User: I have a nanobody designed against lysozyme g from flatfish (Pleuronectoidei).

Target: MTYGGIVVITDSGASWHTAEHYKLTCQGVDACRTIAKTHSERIRNYKTEIEGVGRIYGIESTLTAAISSRESRARYVVHDGWEDWNPSRQAYNAWGLMQVDVNPNGGGHTARGEWDSVEHLCQATEILVYFIDQIRKKISDLSKEQQLKGAIAAYNAGDRKVHSYAKVEENTTGIDYSDDGVGRAEWYEHNRFNG

Starting nanobody: QVQLVESGGGLVQAGGSLRLSCAASESISSFYFVGWFRQAPGPEREFVATIFLDDGAAYYRNSVKGRFTISRDNAKNTVYLQMNNMKPEDTAVYYCAAARRRYSLLSKGYDYWGQGTQVTVSS

The two are predicted to dock like this:
């Protein structure tokens, strides 16, 4: 794989806080696998688009599925594809299945395409690829797998907030974003979106 | 220099069908993928559909799935967009575009562009 193999990344799965949000009585790898399984039928609705994106960018389709699961629960979001209301801006900060950040003080992107479209997934994947490049430049001596995990964390927290691989989760939502993302991706890899 | 020429545009009533053609000046098998974009009044060309020329896999903007089909005919060096059950919001100038690089499915990833053909859907 151009960007490293998702199934060979060691991770600790979902934090207790993330698991509690889904009302689970387990945490870690069991929690992220349960969540991934719960979202899998919705993920299958986008299998064609997710696979098409992987074909162009070389990002594993299972990672795209995992981020969609974590960011939007792979579902139609209530506000016409928008989430994360910002009262001071009077606007939503995040768009679509992979919650592309349009906040000028954050990601600053201009949303592309319909909330669940191949266009949207392409935009989100290009952002992830950008973060792989930024993590590679910022932190020396990382393996391709470590660069990928760092980029997953940066997708959530921004690359400015990823300071070292040892503390990769310190500024991520739930302090588990990349661990949970990798864990869900591993579940999708073993199940390949097949029901 | 590669030339792409669109044809088949015109006026159609809502619910009707239209078929666009994109004729290439060289073998379309020399491209990784060929796509259709459209531009209504506004600043951006909007992705419509793309076909990969090695295996024919096709990808669509969500609002046209089930209504539009992209296809190719290698012998004629032509890519088609069959547009069924057309709606007023499909009104736009449609552009054919071809990629010799595997870079992006967004407009920036296409190396060659046609001049466009107008499609108008009356309500």
């Amino acid at each position: 794989m151009t960007y490293g193999g998702i199934v060979v990344i060691t991770d600790s799965g979902a934090s207790w806080h993330t698991a509690e949000h889904y009302k689970l009585t387990c945490q870690g790898v069991d929690a992220c696998r349960t969540i991934a399984k719960t979202h899998s039928e919705r993920i299958r609705n986008y299998k064609t688009e997710i696979e098409g994106v992987g074909r162009i960018y070389g990002i594993e389709s299972t990672l795209t599925a995992a981020i969609s699961s974590r960011e939007s629960r792979a579902r139609y979001v209530v506000h016409d594809g928008w989430e994360d209301w910002n009262p001071s801006r009077q606007a939503y900060n995040a768009w679509g299945l992979m919650q592309v950040d349009v906040n000028p003080n954050g990601g600053g992107h201009t949303a592309r395409g319909e909330w669940d479209s191949v266009e949207h997934l392409c935009q989100a994947t290009e952002i992830l690829v950008y973060f792989i490049d930024q993590i590679r430049k910022k932190i020396s001596d990382l393996s391709k797998e470590q660069q990928l995990k760092g980029a997953i964390a940066a997708y959530n927290a921004g690359d400015r907030k990823v300071h070292s691989y040892a503390k990769v989760e310190e500024n991520t939502t739930g302090i588990d974003y990349s661990d949970d993302g990798v864990g869900r991706a591993e579940w999708y890899e073993h199940n390949r979106f097949n029901g | 220099q590669v030339q792409l020429v669109e044809s088949g545009g015109g006026l159609v009533q809502a619910g009707g069908s239209l078929r666009l053609s994109c004729a290439a000046s060289e073998s379309i098998s020399s491209f990784y993928f060929v796509g259709w974009f459209r531009q209504a009044p506004g600043p951006e060309r909007e992705f419509v559909a793309t076909i990969f020329l090695d295996d024919g896999a096709a990808y669509y903007r969500n609002s046209v799935k089930g209504r539009f089909t992209i296809s190719r005919d290698n012998a004629k060096n032509t890519v088609y967009l069959q547009m069924n059950n057309m709606k007023p919001e499909d009104t736009a100038v449609y552009y054919c575009a071809a990629a010799r690089r595997r870079y992006s499915l967004l407009s920036k990833g296409y190396d060659y562009w046609g001049q466009g053909t107008q499609v108008t859907v009356s309500s």

How does it sit?

Reply: All structures and binding effects here are predictions, not measurements. Numbering runs sequentially along each chain, without an antibody scheme.

The nanobody lies across two helical stretches of the target. On one, binder F33 and F52 meet target I56, Y59 covers target T48 and G52, and D54 and D55 form salt bridges with target R55. On the other, CDR3's L105 and L106 rest against target C122, while S104 and K108 engage target E126. The framework adds salt bridges from E44, R61 and K65 to target R112, E119 and E49, respectively.

User: What happens with Y103I and L106R in CDR3?

Reply: Predicted affinity decreases sharply, and the mutant has no reliable pose. Y103 only grazes target I56 and Y57, whereas L106 lies against target E119 and C122. Burying arginine's charge there may be costly, but either swap could be responsible.

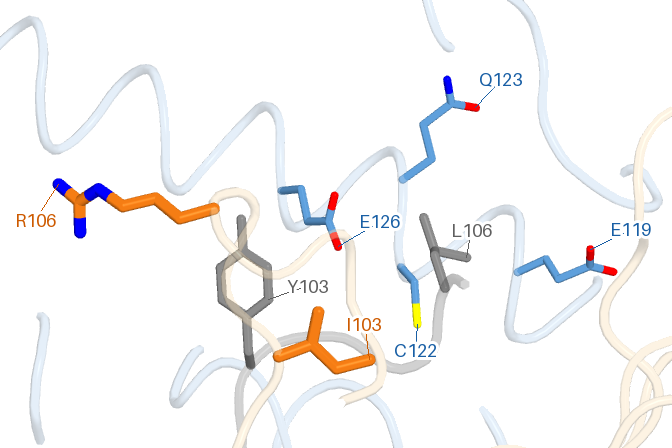
Binder swaps Y103I and L106R near target E119, C122, Q123 and E126, with old side chains gray, new ones orange and target residues blue. In every panel, a dashed line is a polar contact in that particular model; the text counts only contacts that most of the models share.

User: And F52H in CDR2 with R102Q in CDR3?

Reply: The pair ranks far worse than the starting design, which remains the incumbent. F52 leans on target R55 and I56, and R102 touches I56 while hydrogen-bonding to R55's backbone. Both swaps could disturb that patch, though no dependable pose shows how.

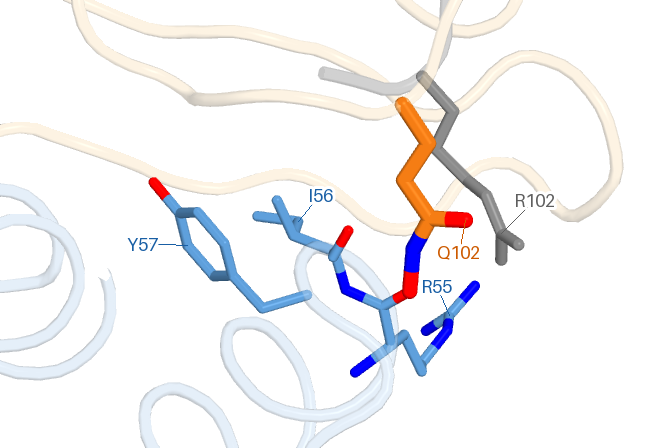
R102Q beside target R55, I56 and Y57.

User: What about R102F with L106S?

Reply: They are predicted to be highly deleterious, leaving the placement uncertain. Phenylalanine's side chain cannot donate R102's hydrogen bond, and serine offers less nonpolar surface to target C122 than leucine. Their effects cannot be separated.

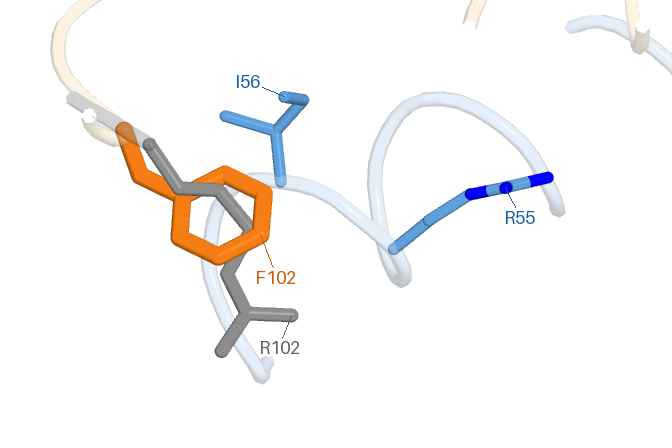
R102F near target R55 and I56.

User: How do Y103F and L105Q fare?

Reply: This mutant ranks much worse, without a convincing pose. Y103F removes a hydroxyl at the interface's edge, while L105Q puts a polar amide where leucine nestles against target I56 and C122. The latter looks more disruptive, but that is an inference.

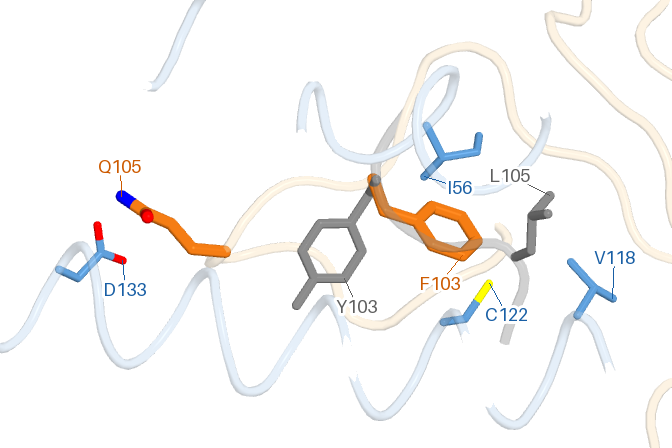
L105Q and Y103F with target I56, V118, C122 and D133.

User: What does D55W do in CDR2?

Reply: It is predicted to diminish binding greatly in this design. Aspartate's salt bridge to target R55 is forfeited, and no credible pose emerges to show the bulky ring finding a place among these neighbours.

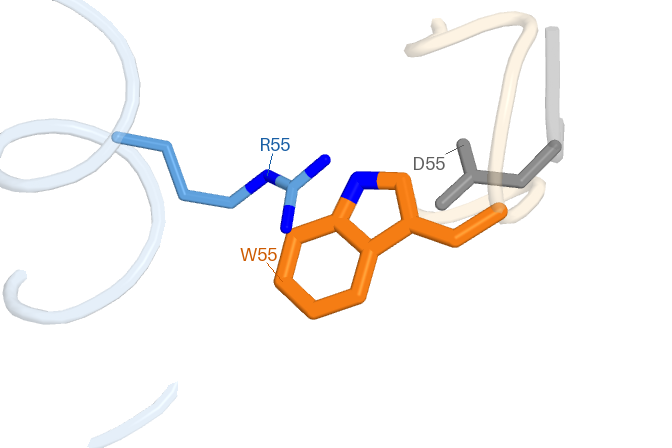
D55W next to target R55.

User: And S104G in CDR3?

Reply: The swap is predicted to be very harmful, with no settled pose. Serine hydrogen-bonds to target Y57 and E126. Glycine lacks its hydroxyl and may also loosen the loop.

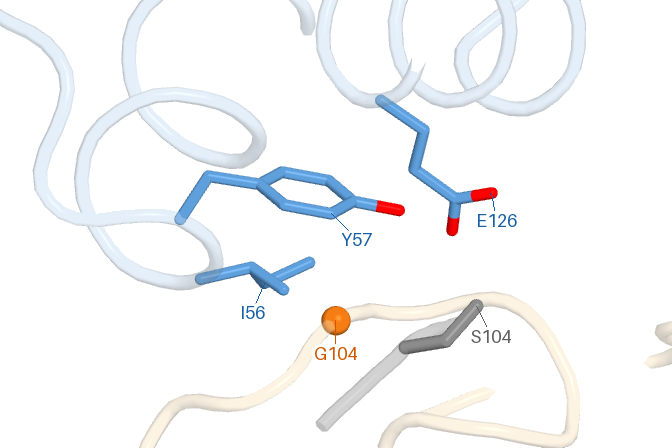
S104G with target I56, Y57 and E126.

User: How about K108Y, further along that loop?

Reply: Predicted affinity increases, making this the incumbent. Lysine's salt bridge to target E126 gives way to a hydrogen bond and close packing from tyrosine, perhaps a better fit than a flexible charged chain provides. Framework N62 also gains a hydrogen bond to target E114.

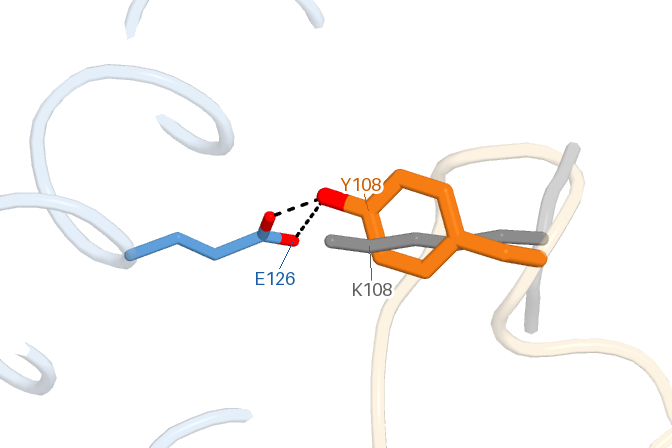
K108Y beside target E126.

User: What comes of F52I?

Reply: It is predicted to be beneficial and joins K108Y in the incumbent. Phenylalanine touches target R55 and I56, while isoleucine keeps only R55. A smaller hydrophobic side chain may sit more comfortably, but the contacts alone do not explain the gain.

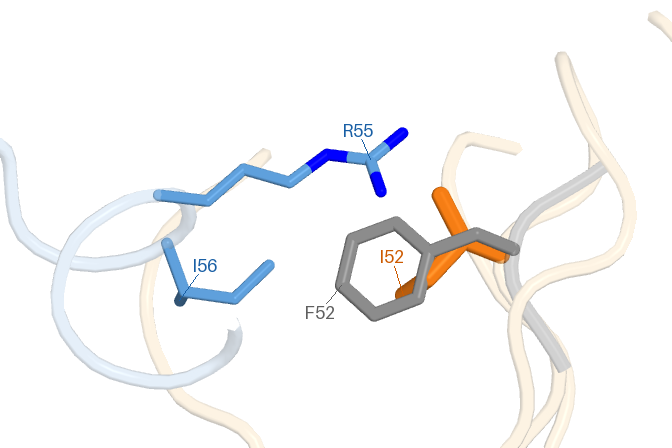
F52I near target R55 and I56.

User: What if L105F is paired with L106G?

Reply: Predicted affinity falls steeply, and the pose becomes unreliable. A larger ring may crowd L105's place against target I56 and C122, while glycine gives up the side chain lying along target E119, C122 and Q123. Either could account for it.

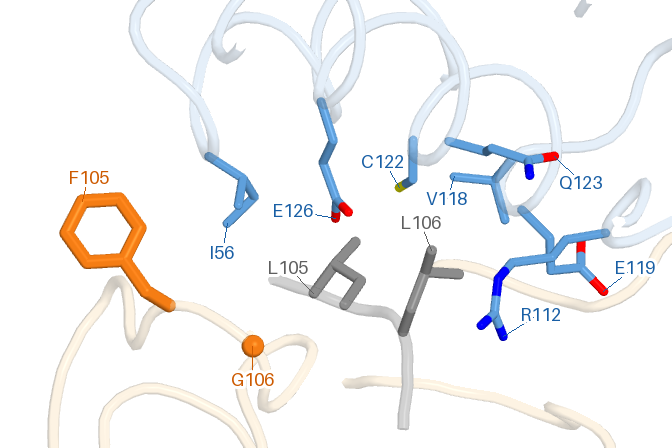
L105F and L106G among target I56, V118, E119, C122 and E126.

User: And S104L?

Reply: It ranks far below the incumbent and cannot be placed with confidence. Serine sits against target Y57 and hydrogen-bonds to it and E126. Leucine, like glycine, cannot make those side-chain bonds, suggesting that the hydroxyl matters.

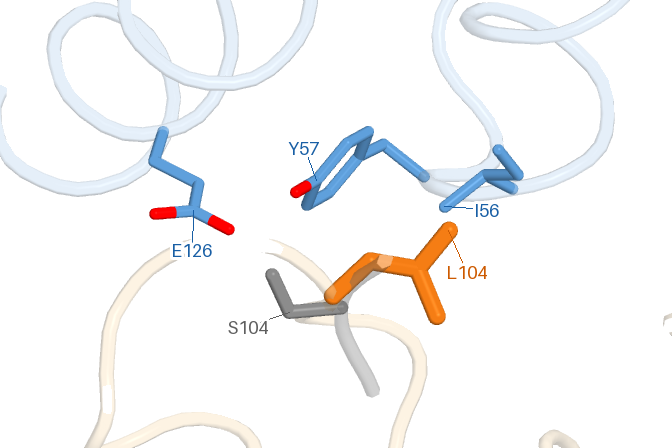
S104L beside target I56, Y57 and E126.

User: What about Y59N with Y108V?

Reply: Together they are predicted to diminish binding severely, with no trustworthy pose. Asparagine offers less nonpolar cover for target T48 and G52, and valine cannot reproduce Y108's hydrogen bond to target E126. Neither can be singled out.

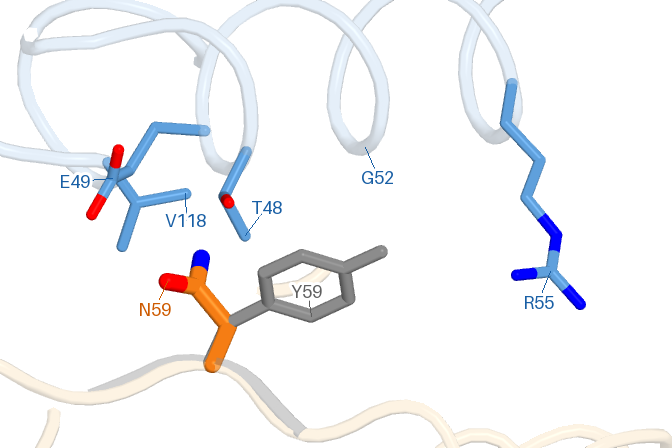
Y59N with target T48, E49, G52, R55 and V118.

User: How do Y32F in CDR1 and L106F do?

Reply: They are predicted to boost binding, and both enter the incumbent. F106 keeps leucine's contacts with target E119, C122 and Q123 and extends to R112 and E126. Neighbouring L105 gains contact with target V118 and E119, plus a backbone hydrogen bond to Y57. F32 merely brushes target R55, where tyrosine had no lasting contact. The broader ring at 106 is the likelier contributor, though neither swap is tested alone.

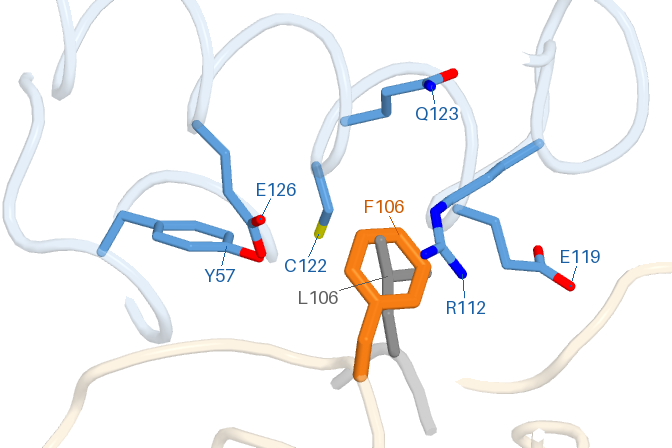
L106F among target Y57, R112, E119, C122, Q123 and E126.

User: What does D55W do in this background?

Reply: It ranks worse, although this time there is a pose to read. Tryptophan lies against target R55, and binder Y59 picks up target V118, but both D55 and D54 lose their salt bridges to R55. The new packing apparently does not repay that loss.

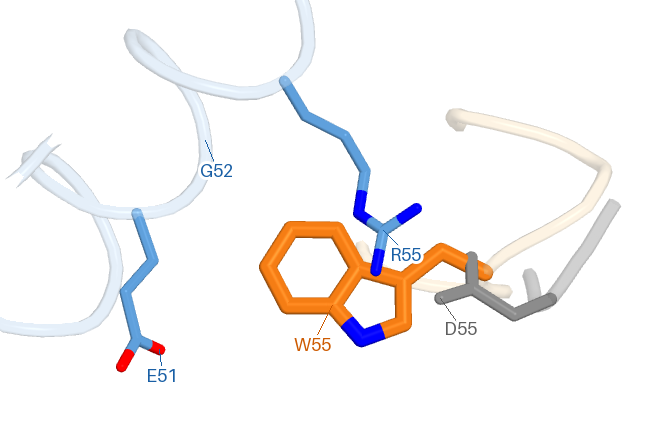
D55W near target E51, G52 and R55.

User: And I52D with Y59S?

Reply: The combination is predicted to be strongly deleterious, and its placement is unresolved. Aspartate might in principle pair with target R55, but it replaces isoleucine's nonpolar contact there, while serine withdraws the ring covering target T48 and G52. This face probably prefers hydrophobic cover.

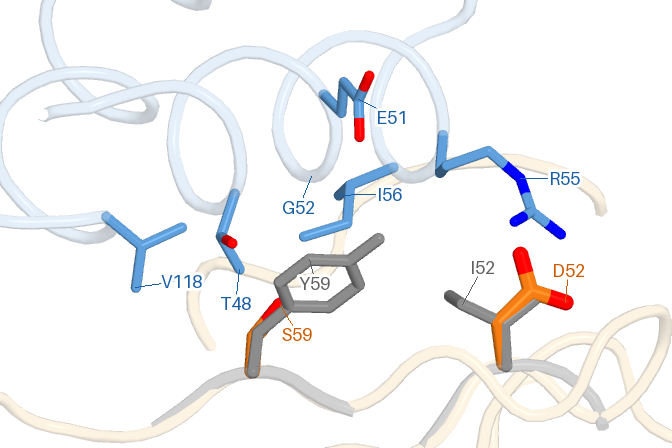
I52D and Y59S with target T48, E51, G52, R55, I56 and V118.

User: What about S104K?

Reply: Predicted affinity drops heavily, with no secure pose. Lysine could complement target E126's charge, but is probably too long to reproduce serine's bonds to Y57 and E126. With glycine and leucine, this points to a need for something small and polar.

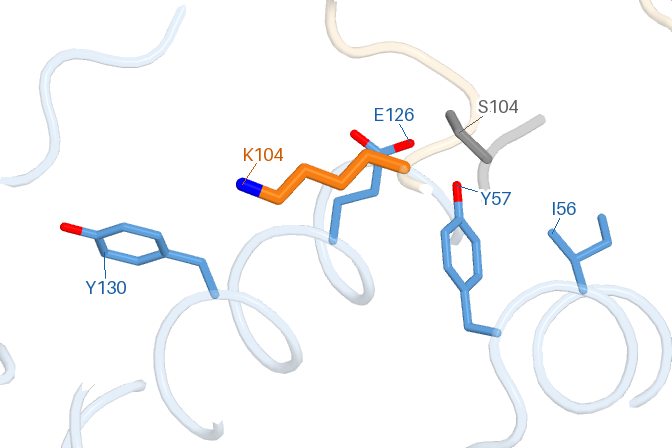
S104K near target I56, Y57, E126 and Y130.

User: How does D55W fare together with Y59L?

Reply: The pair is predicted to be helpful and becomes part of the incumbent. W55 trades the salt bridge for a broad rest on target T48, E51, G52 and R55. L59 keeps tyrosine's contacts with target T48 and G52 and adds E49 and V118, while binder I52 reaches target G52 and I56. The costs are D54's salt bridge, R102's contact with target I56 and L105's with target E119.

Since D55W alone ranks worse in the same background, Y59L makes the difference, plausibly by leaving room for tryptophan to lie over the helix. Whether Y59L helps without W55 is unknown.

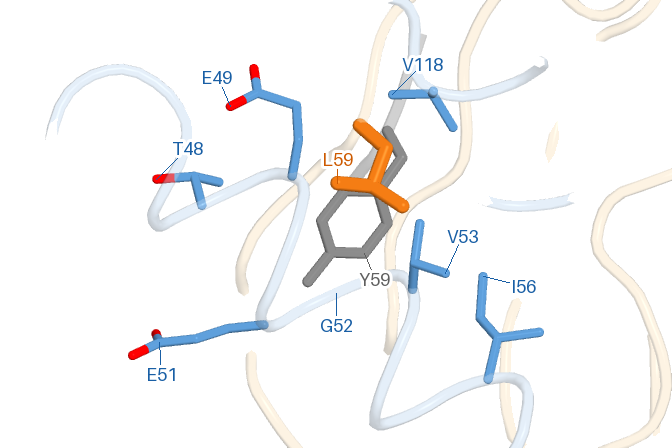
Y59L among target T48, E49, E51, G52, I56 and V118.

User: What happens with R102E and F106G?

Reply: They are predicted to be harmful. Neither new residue keeps a stable target contact, so R102's bond to the target R55 backbone and F106's broad packing both vanish. Binder S104 also loses its hold on target Y57 and E126, suggesting that the loop's contacts depend on one another.

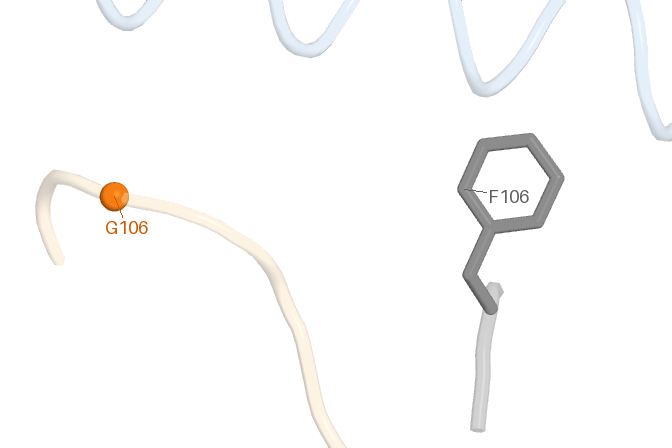
The binder's F106G swap in close-up.

User: And D54N?

Reply: It is predicted to be neutral, so the incumbent keeps D54. That aspartate now only skims target R55, and asparagine makes no lasting contact. Binder R102 shifts its hydrogen bond from the R55 backbone to target T2. With the salt bridge already gone, the charge at 54 seems to matter little.

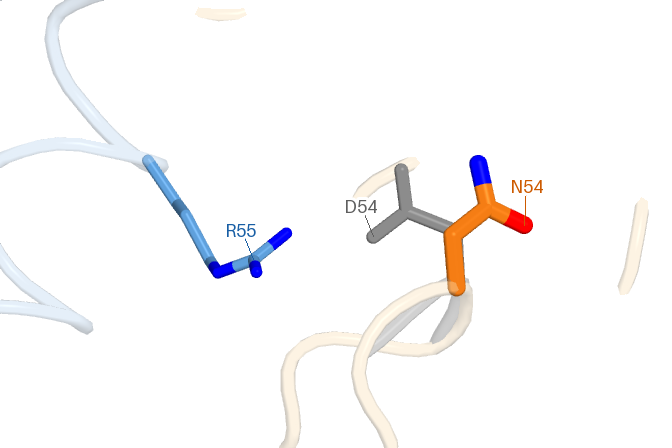
D54N beside target R55.

User: Which design comes out best overall?

Reply: The one carrying Y32F, F52I, D55W, Y59L, L106F and K108Y. It ranks far better than the start, and its interface is predicted with confidence.

Final nanobody: QVQLVESGGGLVQAGGSLRLSCAASESISSFFFVGWFRQAPGPEREFVATIILDWGAALYRNSVKGRFTISRDNAKNTVYLQMNNMKPEDTAVYYCAAARRRYSLFSYGYDYWGQGTQVTVSS

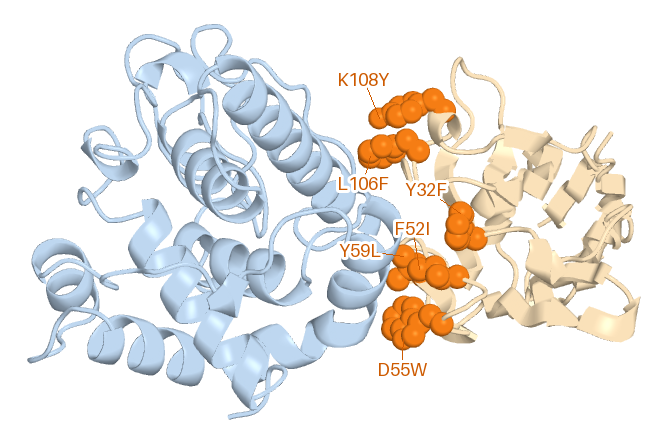
The whole final complex, with the target pale blue, the binder pale orange and side chains that differ from the start as orange spheres.

User: What does this target want from a binder?

Reply: The predictions favor hydrophobic cover on both helices, held by well-placed polar bonds. Over the target's T48 to I56 stretch, they favor aliphatic residues at binder 52 and 59, with tryptophan at 55 when leucine occupies 59. Around target C122, they favor leucine at 105 and a broad ring at 106.

Target Y57 and E126 suit the small hydroxyl of S104, with tyrosine preferred to lysine at 108. R102 supplies a hydrogen bond to the target's backbone. F33, F47 and the framework's polar contacts from R61, N62 and K65 persist, though no swap tests them.

The predictions argue against replacing S104 or adding W55 while Y59 remains. They also disfavor small or polar residues at 52, 59, 105 and 106, and replacing R102, though that evidence comes entirely from paired swaps.